# Nanobody side chains at the surface of a Methylococcales toxin

The target is a toxin from Methylococcales, or possibly one domain of it: MQIKKTVLADEDLVDIYLYGSQNFGQSQAERYFAEINQAFSFLAVNPWVANERPEFVPPARIHPHGKHLIVYTVEDDFLLIVRVLHQRMDIKQHI

The starting nanobody, numbered sequentially rather than by an antibody scheme, is: DVQLVESGGGLVQPGGSLRLSCAASESIEGISVLAWYRQGPGEQRELVAVIYQGGKAKYADSVKGRFTISRDNAKNMVYLLMSNLRPEDTAVYYCNRFLGSPWGQGTQVTVSS

Predicted starting complex, target first:
């Protein structure tokens, strides 16, 4: 299954990279990003591992990784990464 | 795949300015995030600046206020305007999509008196 990302998901990823690089160093930021990409690949193979959350409009699935929540939907031919939010953020305010 | 070719590097004195250019082989209009990276001697490649499709930009703390990234979708160009250059800005500078591959040859910037 192909992976696509929203514009906001791309912005989230840039923010995570910059924060990690500035606060934990370049090597740690690169390692964390490699882990996030692996999580995306895992979801592309196992898209149904998380249930749809009906409290969102449109409904979305949430997969935790590290300190972040991967918010995604399963489309006809691709996995859409909607957001990558810090675990302490109010998901409803950011979807 | 989009090919991105960097140019505009050179030798410059501390406090000087330089503009780097990045020419794309295809339209960049649909590319969500374009970036400049740099790699100093013996260091890992680091993100310097990004520019989003809508023109919004973000910068590493080390270059905020001194560097400006821009994109010209009509010309398929990405630029990095560097001001108030310091010796620690000496690096090979690379243009790419954020998290993209492959990498180009880069363009060398050397800041020295």
């Amino acid at each position: 299954m192909q992976i696509k990302k929203t514009v906001l998901a791309d912005e989230d990823l840039v923010d995570i990279y910059l924060y990690g690089s500035q606060n934990f160093g370049q090597s740690q930021a690169e390692r964390y990003f490699a882990e996030i990409n692996q999580a995306f690949s895992f979801l592309a193979v196992n898209p149904w591992v998380a249930n749809e959350r009906p409290e969102f409009v449109p409904p979305a699935r949430i997969h935790p990784h590290g300190k972040h929540l991967i918010v995604y939907t399963v489309e006809d031919d691709f996995l859409l990464i909607v957001r990558v939010l810090h675990q302490r953020m109010d998901i409803k305010q950011h979807i | 795949d989009v090919q991105l070719v960097e140019s505009g590097g050179g030798l410059v004195q501390p406090g000087g300015s330089l503009r780097l250019s990045c020419a794309a082989s295809e339209s960049i209009e649909g590319i969500s995030v374009l970036a400049w990276y740099r790699q100093g001697p013996g260091e890992q490649r680091e993100l310097v600046a990004v520019i989003y499709q809508g023109g919004k930009a973000k910068y590493a703390d080390s270059v905020k206020g001194r560097f400006t990234i821009s994109r010209d979708n009509a010309k398929n160009m990405v630029y990095l305007l560097m001001s108030n250059l310091r010796p620690e800005d000496t690096a090979v500078y690379y243009c790419n999509r954020f998290l993209g591959s492959p990498w180009g040859q880069g363009t060398q910037v050397t800041v020295s008196s």

All structures and changes in binding described here are computational predictions, not experimental observations.

## CDR3 and the target's aromatic residues

The first candidate makes the change Phe98→Met in the binder's CDR3, and the calculation strongly disfavors it. The phenylalanine ring lies against target Leu13, Val14, Tyr17 and Phe33, whereas with methionine no reliable complex emerges. A flexible hydrophobic chain seems a poor substitute for a broad, rigid ring.

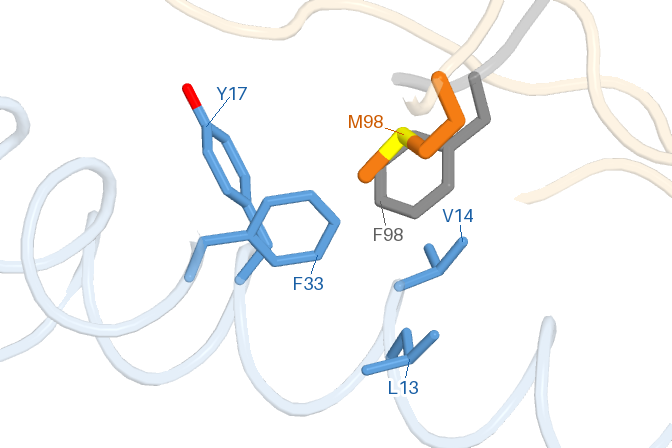
Phe98→Met beside target Leu13, Val14, Tyr17 and Phe33, with the old side chain gray, the new one orange and target residues blue. Each close-up shows one of several predicted models, with close polar atoms joined by dashes; the text goes by what most predictions agree on, which may be fewer bonds.

Next door, Leu99→Val is predicted to be harmless but no improvement. Both side chains reach target Phe33, suggesting some freedom of shape here. The starting design remains the running best.

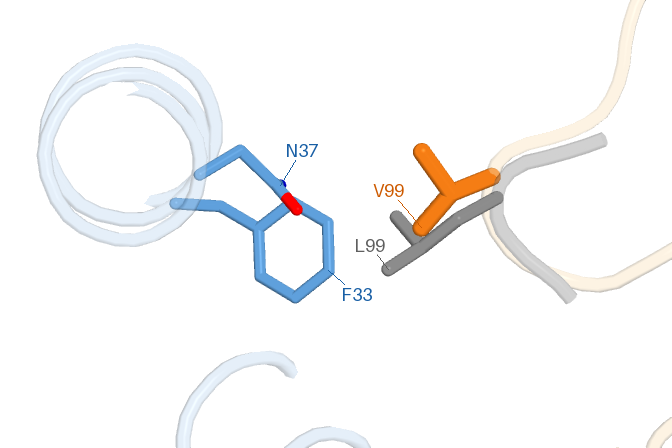
Leu99→Val near target Phe33 and Asn37.

## The CDR loops around target Asp10 and Glu11

Ser32→Pro in CDR1 comes with Tyr52→Phe, Gln53→Arg and Lys56→Ser in CDR2, and this candidate is more likely to bind, by the model. Phe52 keeps the tyrosine's contacts with target Glu11 and Val14 and adds Asp10. Arg53 grazes target Lys5 and Val7, and binder Lys58 settles against target Glu11, Val14 and Asp15. Meanwhile, position 32 loses its hydrogen bond to Asp10, and position 56 trades a salt bridge with Glu11 for a hydrogen bond. The comparison cannot apportion credit, and all four changes carry forward.

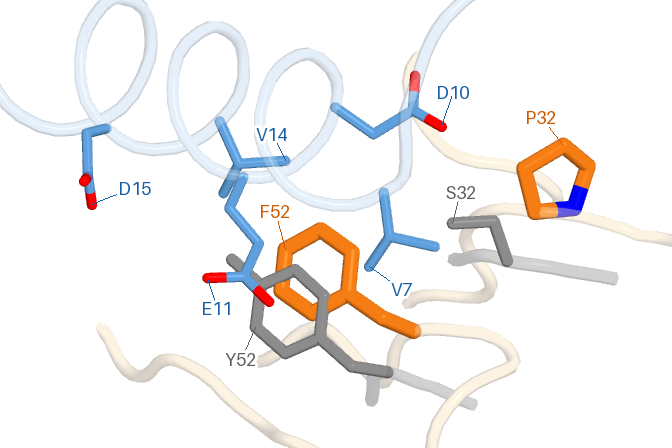
Tyr52→Phe and Ser32→Pro near target Asp10, Glu11 and Val14.

Together, Pro32→Asp, Phe52→Arg, Arg53→Gly and Phe98→Asn are predicted to be very harmful. The binder can no longer be placed with confidence, plausibly because both rings that touched target Val14 are gone.

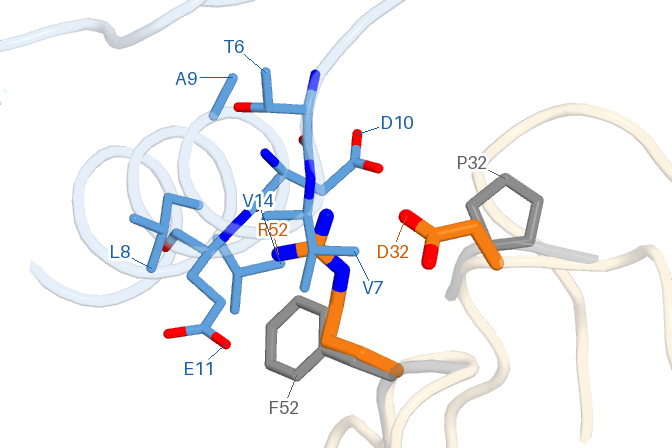
Phe52→Arg and Pro32→Asp, overlaid on the earlier pose, near target Val7, Asp10, Glu11 and Val14.

Ser56→Lys alone leaves predicted binding about the same and is not kept. The salt bridge with target Glu11 returns, but binder Phe52 loses touch with Asp10, and binder Lys58 with Glu11. These effects may cancel.

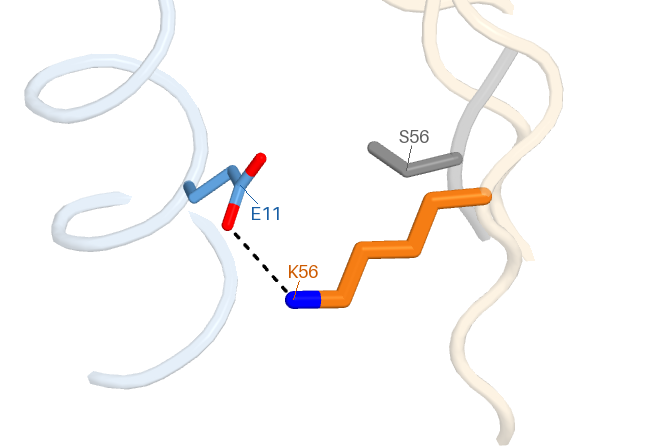
Ser56→Lys beside target Glu11.

The calculation is also indifferent to Pro32→Ser, Ser56→Lys, Leu99→Arg and Ser101→Gly in combination. Ser32 hydrogen-bonds to target Asp10, and Lys56 pairs with Glu11. Arg99 forms a salt bridge with target Glu30 while touching Tyr17 and Phe33, as Leu99 does in the running best. Position 101 has no steady contact either way. Extra polar pairs may only repay the cost of shedding water, and none of these changes is kept.

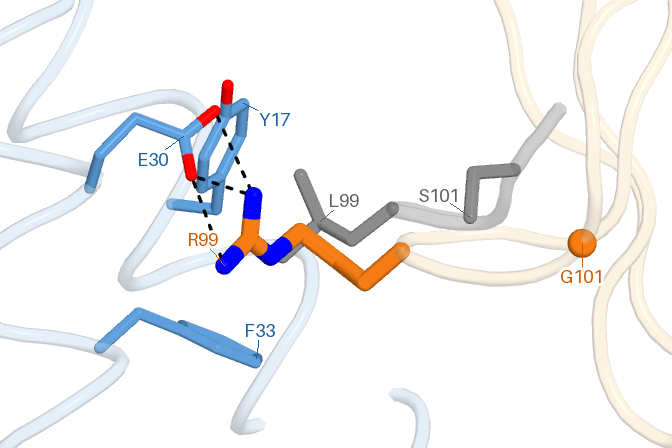
Leu99→Arg and Ser101→Gly with target Tyr17, Glu30 and Phe33.

With Pro32→Thr and Arg53→Leu, the nanobody is less likely to bind, by the model. Thr32 gains a hydrogen bond to target Asp10, while Leu53 gives up arginine's light contact with Lys5 and Val7. Losing a positive charge near an acidic surface could matter, but the two changes are not tested apart.

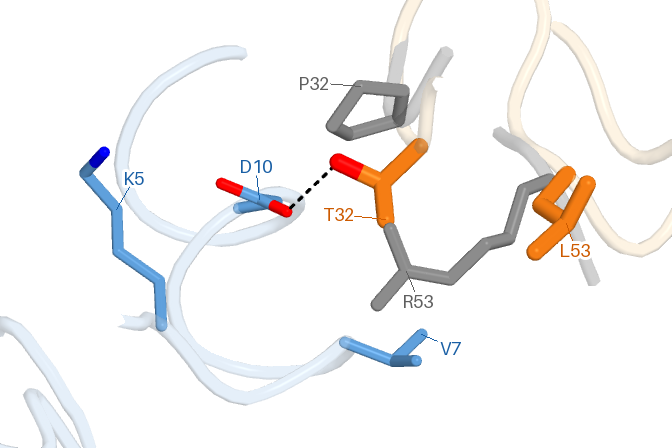
Pro32→Thr and Arg53→Leu near target Lys5, Val7 and Asp10.

## Across the target's helical face

A candidate carrying Phe52→Asn, Ser56→Thr, Phe98→Tyr and Leu99→Tyr is heavily disfavored by the calculation. It has no dependable bound arrangement to inspect. Three hydrophobic side chains become more polar, which may suit the surface around target Val14, Tyr17 and Phe33 poorly.

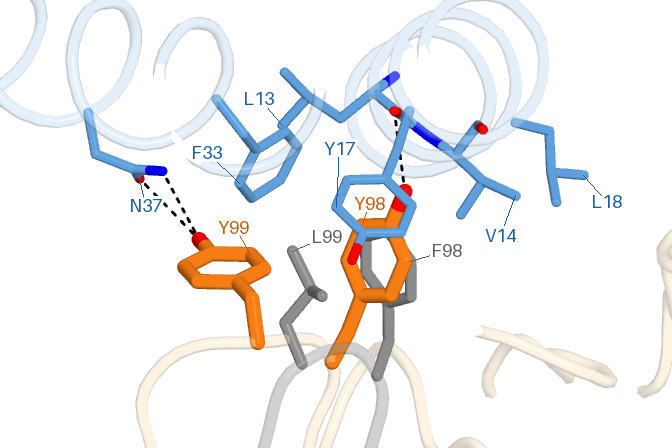
Phe98→Tyr and Leu99→Tyr near target Leu13, Val14, Tyr17 and Phe33.

Pro32→Arg, Phe52→Asp, Arg53→Lys and Leu99→Tyr make binding much less likely, by the model. The binder's placement becomes uncertain even though Phe98 is intact. One suspect is Asp52, which puts a negative charge where a ring met the target's acidic Asp10 and Glu11.

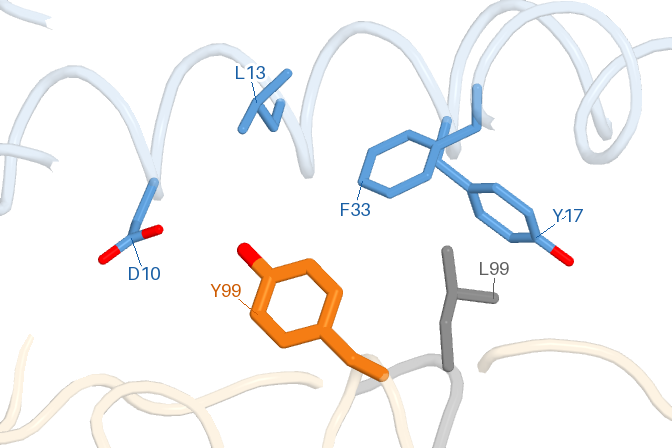
Leu99→Tyr, overlaid on the earlier pose, near target Asp10, Leu13, Tyr17 and Phe33.

The set Arg53→Ala, Lys58→Thr, Tyr59→Val and Phe98→Met is predicted to do great harm, and it yields no trustworthy complex. It removes the lysine that pairs with target Asp15 and a tyrosine that brushes Leu18. Since Phe98→Met is already damaging alone, it says little about the other changes.

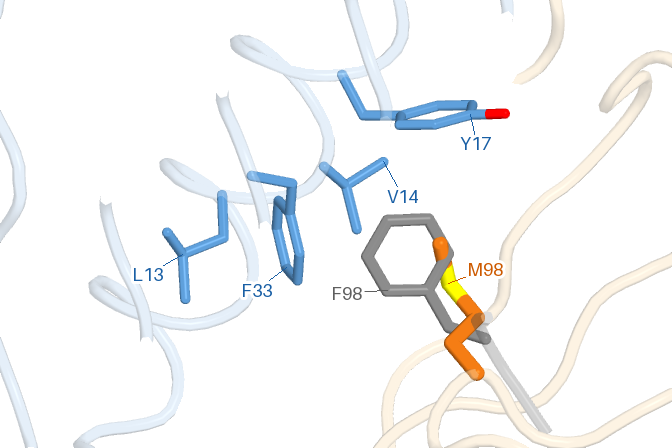
Phe98→Met, overlaid on the earlier pose, beside target Leu13, Val14, Tyr17 and Phe33.

Val33→Ile in CDR1 and Leu99→Met in CDR3 are together favored by the calculation. Isoleucine, one carbon larger, keeps the contact with target Asp10 and also reaches Val14. Methionine retains target Tyr17 and Phe33 and extends to Glu30. Either or both may fill the interface more snugly, and both join the running best.

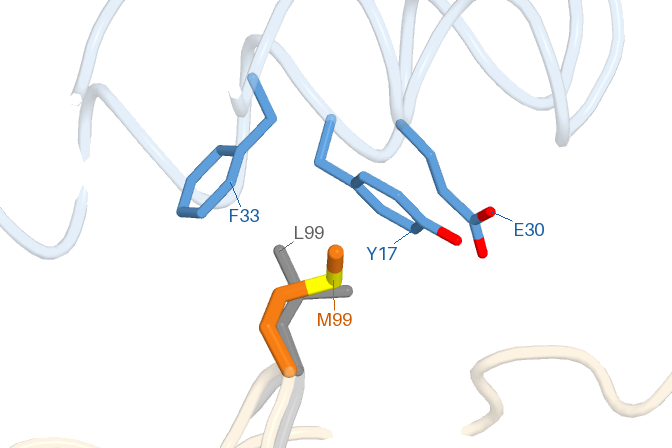
Leu99→Met beside target Tyr17, Glu30 and Phe33.

## The side chains surrounding target Val14

Phe98→His makes the nanobody far less likely to bind, by the model. Histidine still meets target Tyr17 and Phe33 but loses Val14. A smaller, more polar ring apparently cannot serve this hydrophobic patch.

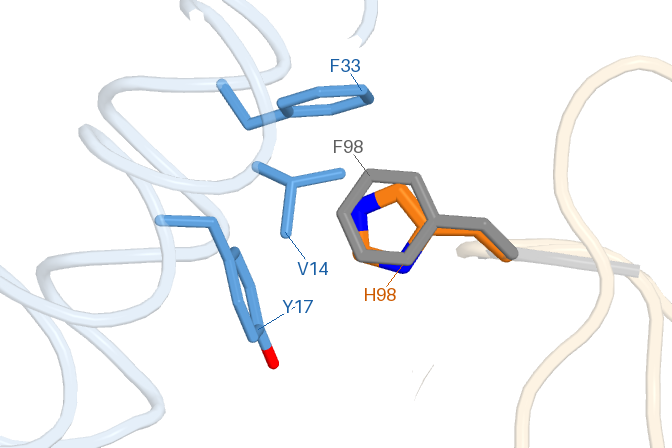
Phe98→His beside target Val14, Tyr17 and Phe33.

Combining Pro32→Glu, Ile33→Pro, Lys58→His and Phe98→Ile is predicted to be severely harmful, leaving no credible bound structure. The ring at 98 and the lysine partner of target Asp15 both disappear, an acid arrives near target Asp10, and proline may distort CDR1. Any of these could contribute.

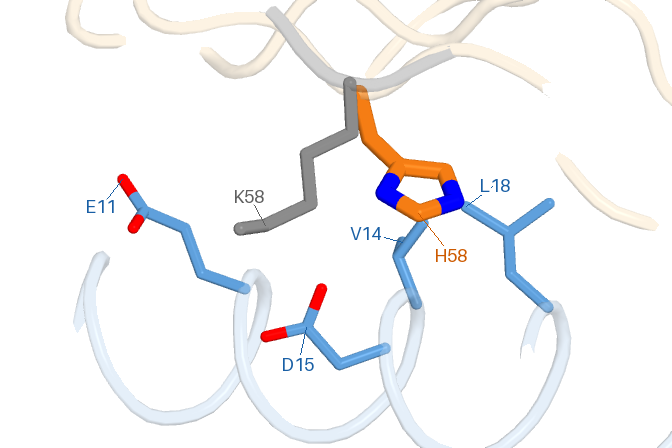
Lys58→His, overlaid on the earlier pose, near target Glu11, Val14, Asp15 and Leu18.

Phe52→Arg, now on its own, is strongly disfavored by the calculation. Arginine forms a salt bridge with target Glu11 but abandons Asp10 and Val14. Binder Ile33 also loses Val14, and binder Ser56 and Lys58 lose Glu11. The new charge pair seems to come at the expense of the surrounding fit.

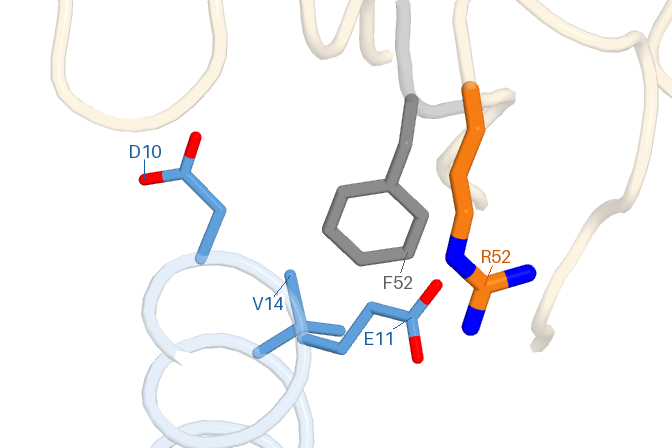
Phe52→Arg beside target Asp10, Glu11 and Val14.

Val50→Ala in CDR2 is predicted to be helpful and enters the running best. Both residues touch target Val14, so the contacts do not explain the gain. Perhaps the smaller side chain relieves crowding.

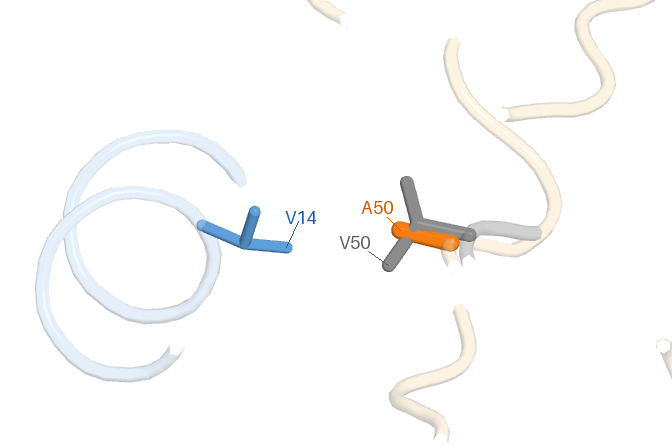
Val50→Ala beside target Val14.

For Phe98→Ala, the model finds binding far less likely. A methyl group replaces the ring that spanned target Val14, Tyr17 and Phe33, presumably leaving a gap, and the binder finds no convincing position.

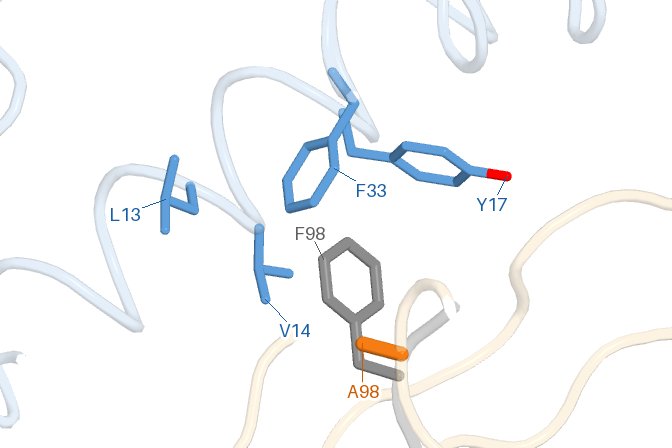
Phe98→Ala beside target Leu13, Val14, Tyr17 and Phe33.

Phe52→Tyr restores the starting residue and is sharply disfavored by the calculation. The ring keeps target Glu11 and Val14 but loses Asp10, while binder Phe98 regains target Leu13. Both shifts also accompany the harmless Ser56→Lys, so they hardly explain so large a penalty. The added hydroxyl may be difficult to accommodate in this setting.

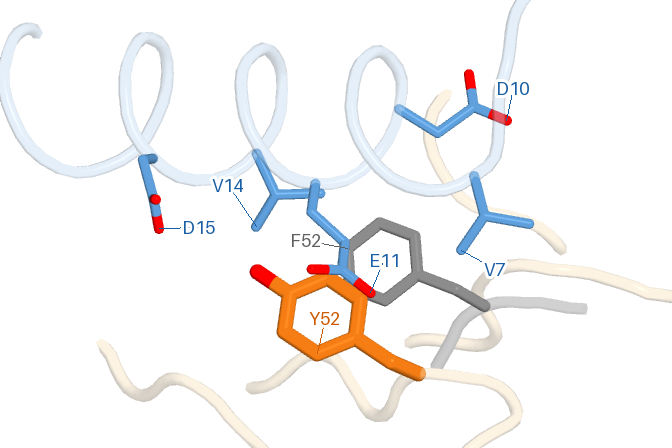
Phe52→Tyr near target Asp10, Glu11 and Val14.

## The whole interface

The best design overall carries Ser32→Pro, Val33→Ile, Val50→Ala, Tyr52→Phe, Gln53→Arg, Lys56→Ser and Leu99→Met. Its interface is confidently predicted, and by the model it is far more likely to bind than the starting nanobody.

Its sequence is: DVQLVESGGGLVQPGGSLRLSCAASESIEGIPILAWYRQGPGEQRELVAAIFRGGSAKYADSVKGRFTISRDNAKNMVYLLMSNLRPEDTAVYYCNRFMGSPWGQGTQVTVSS

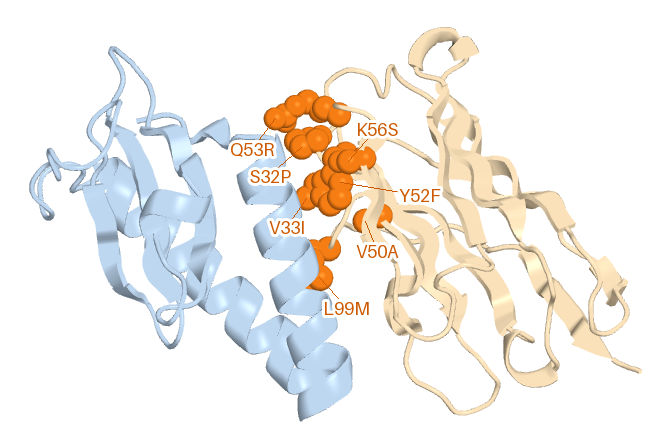
The final complex, with the target pale blue, the binder pale orange and side chains that differ from the start as orange spheres.

The predictions favor a binder built around two phenylalanines: Phe98 against target Val14, Tyr17 and Phe33, and Phe52 against target Asp10, Glu11 and Val14. Around them, they favor a small alanine at 50 and the hydrophobic Ile33 and Met99, which are tested only as a pair. Position 99 also tolerates valine and, alongside other changes, arginine.

Polar contacts border this core in the final model. Binder Lys58 pairs with target Asp15, and Ser56 hydrogen-bonds to Glu11, although lysine serves about equally there. Binder Arg53 now forms a salt bridge with target Asp10 and a hydrogen bond to the backbone of Lys5. The framework, never varied, contributes Leu47 against target Tyr17 and Leu18, Gln44 and Arg45 at target Gln26, and Asp61 at target Gln22.

The predictions argue against replacing either phenylalanine, even with another aromatic residue, and against giving up close hydrophobic contact to gain a salt bridge.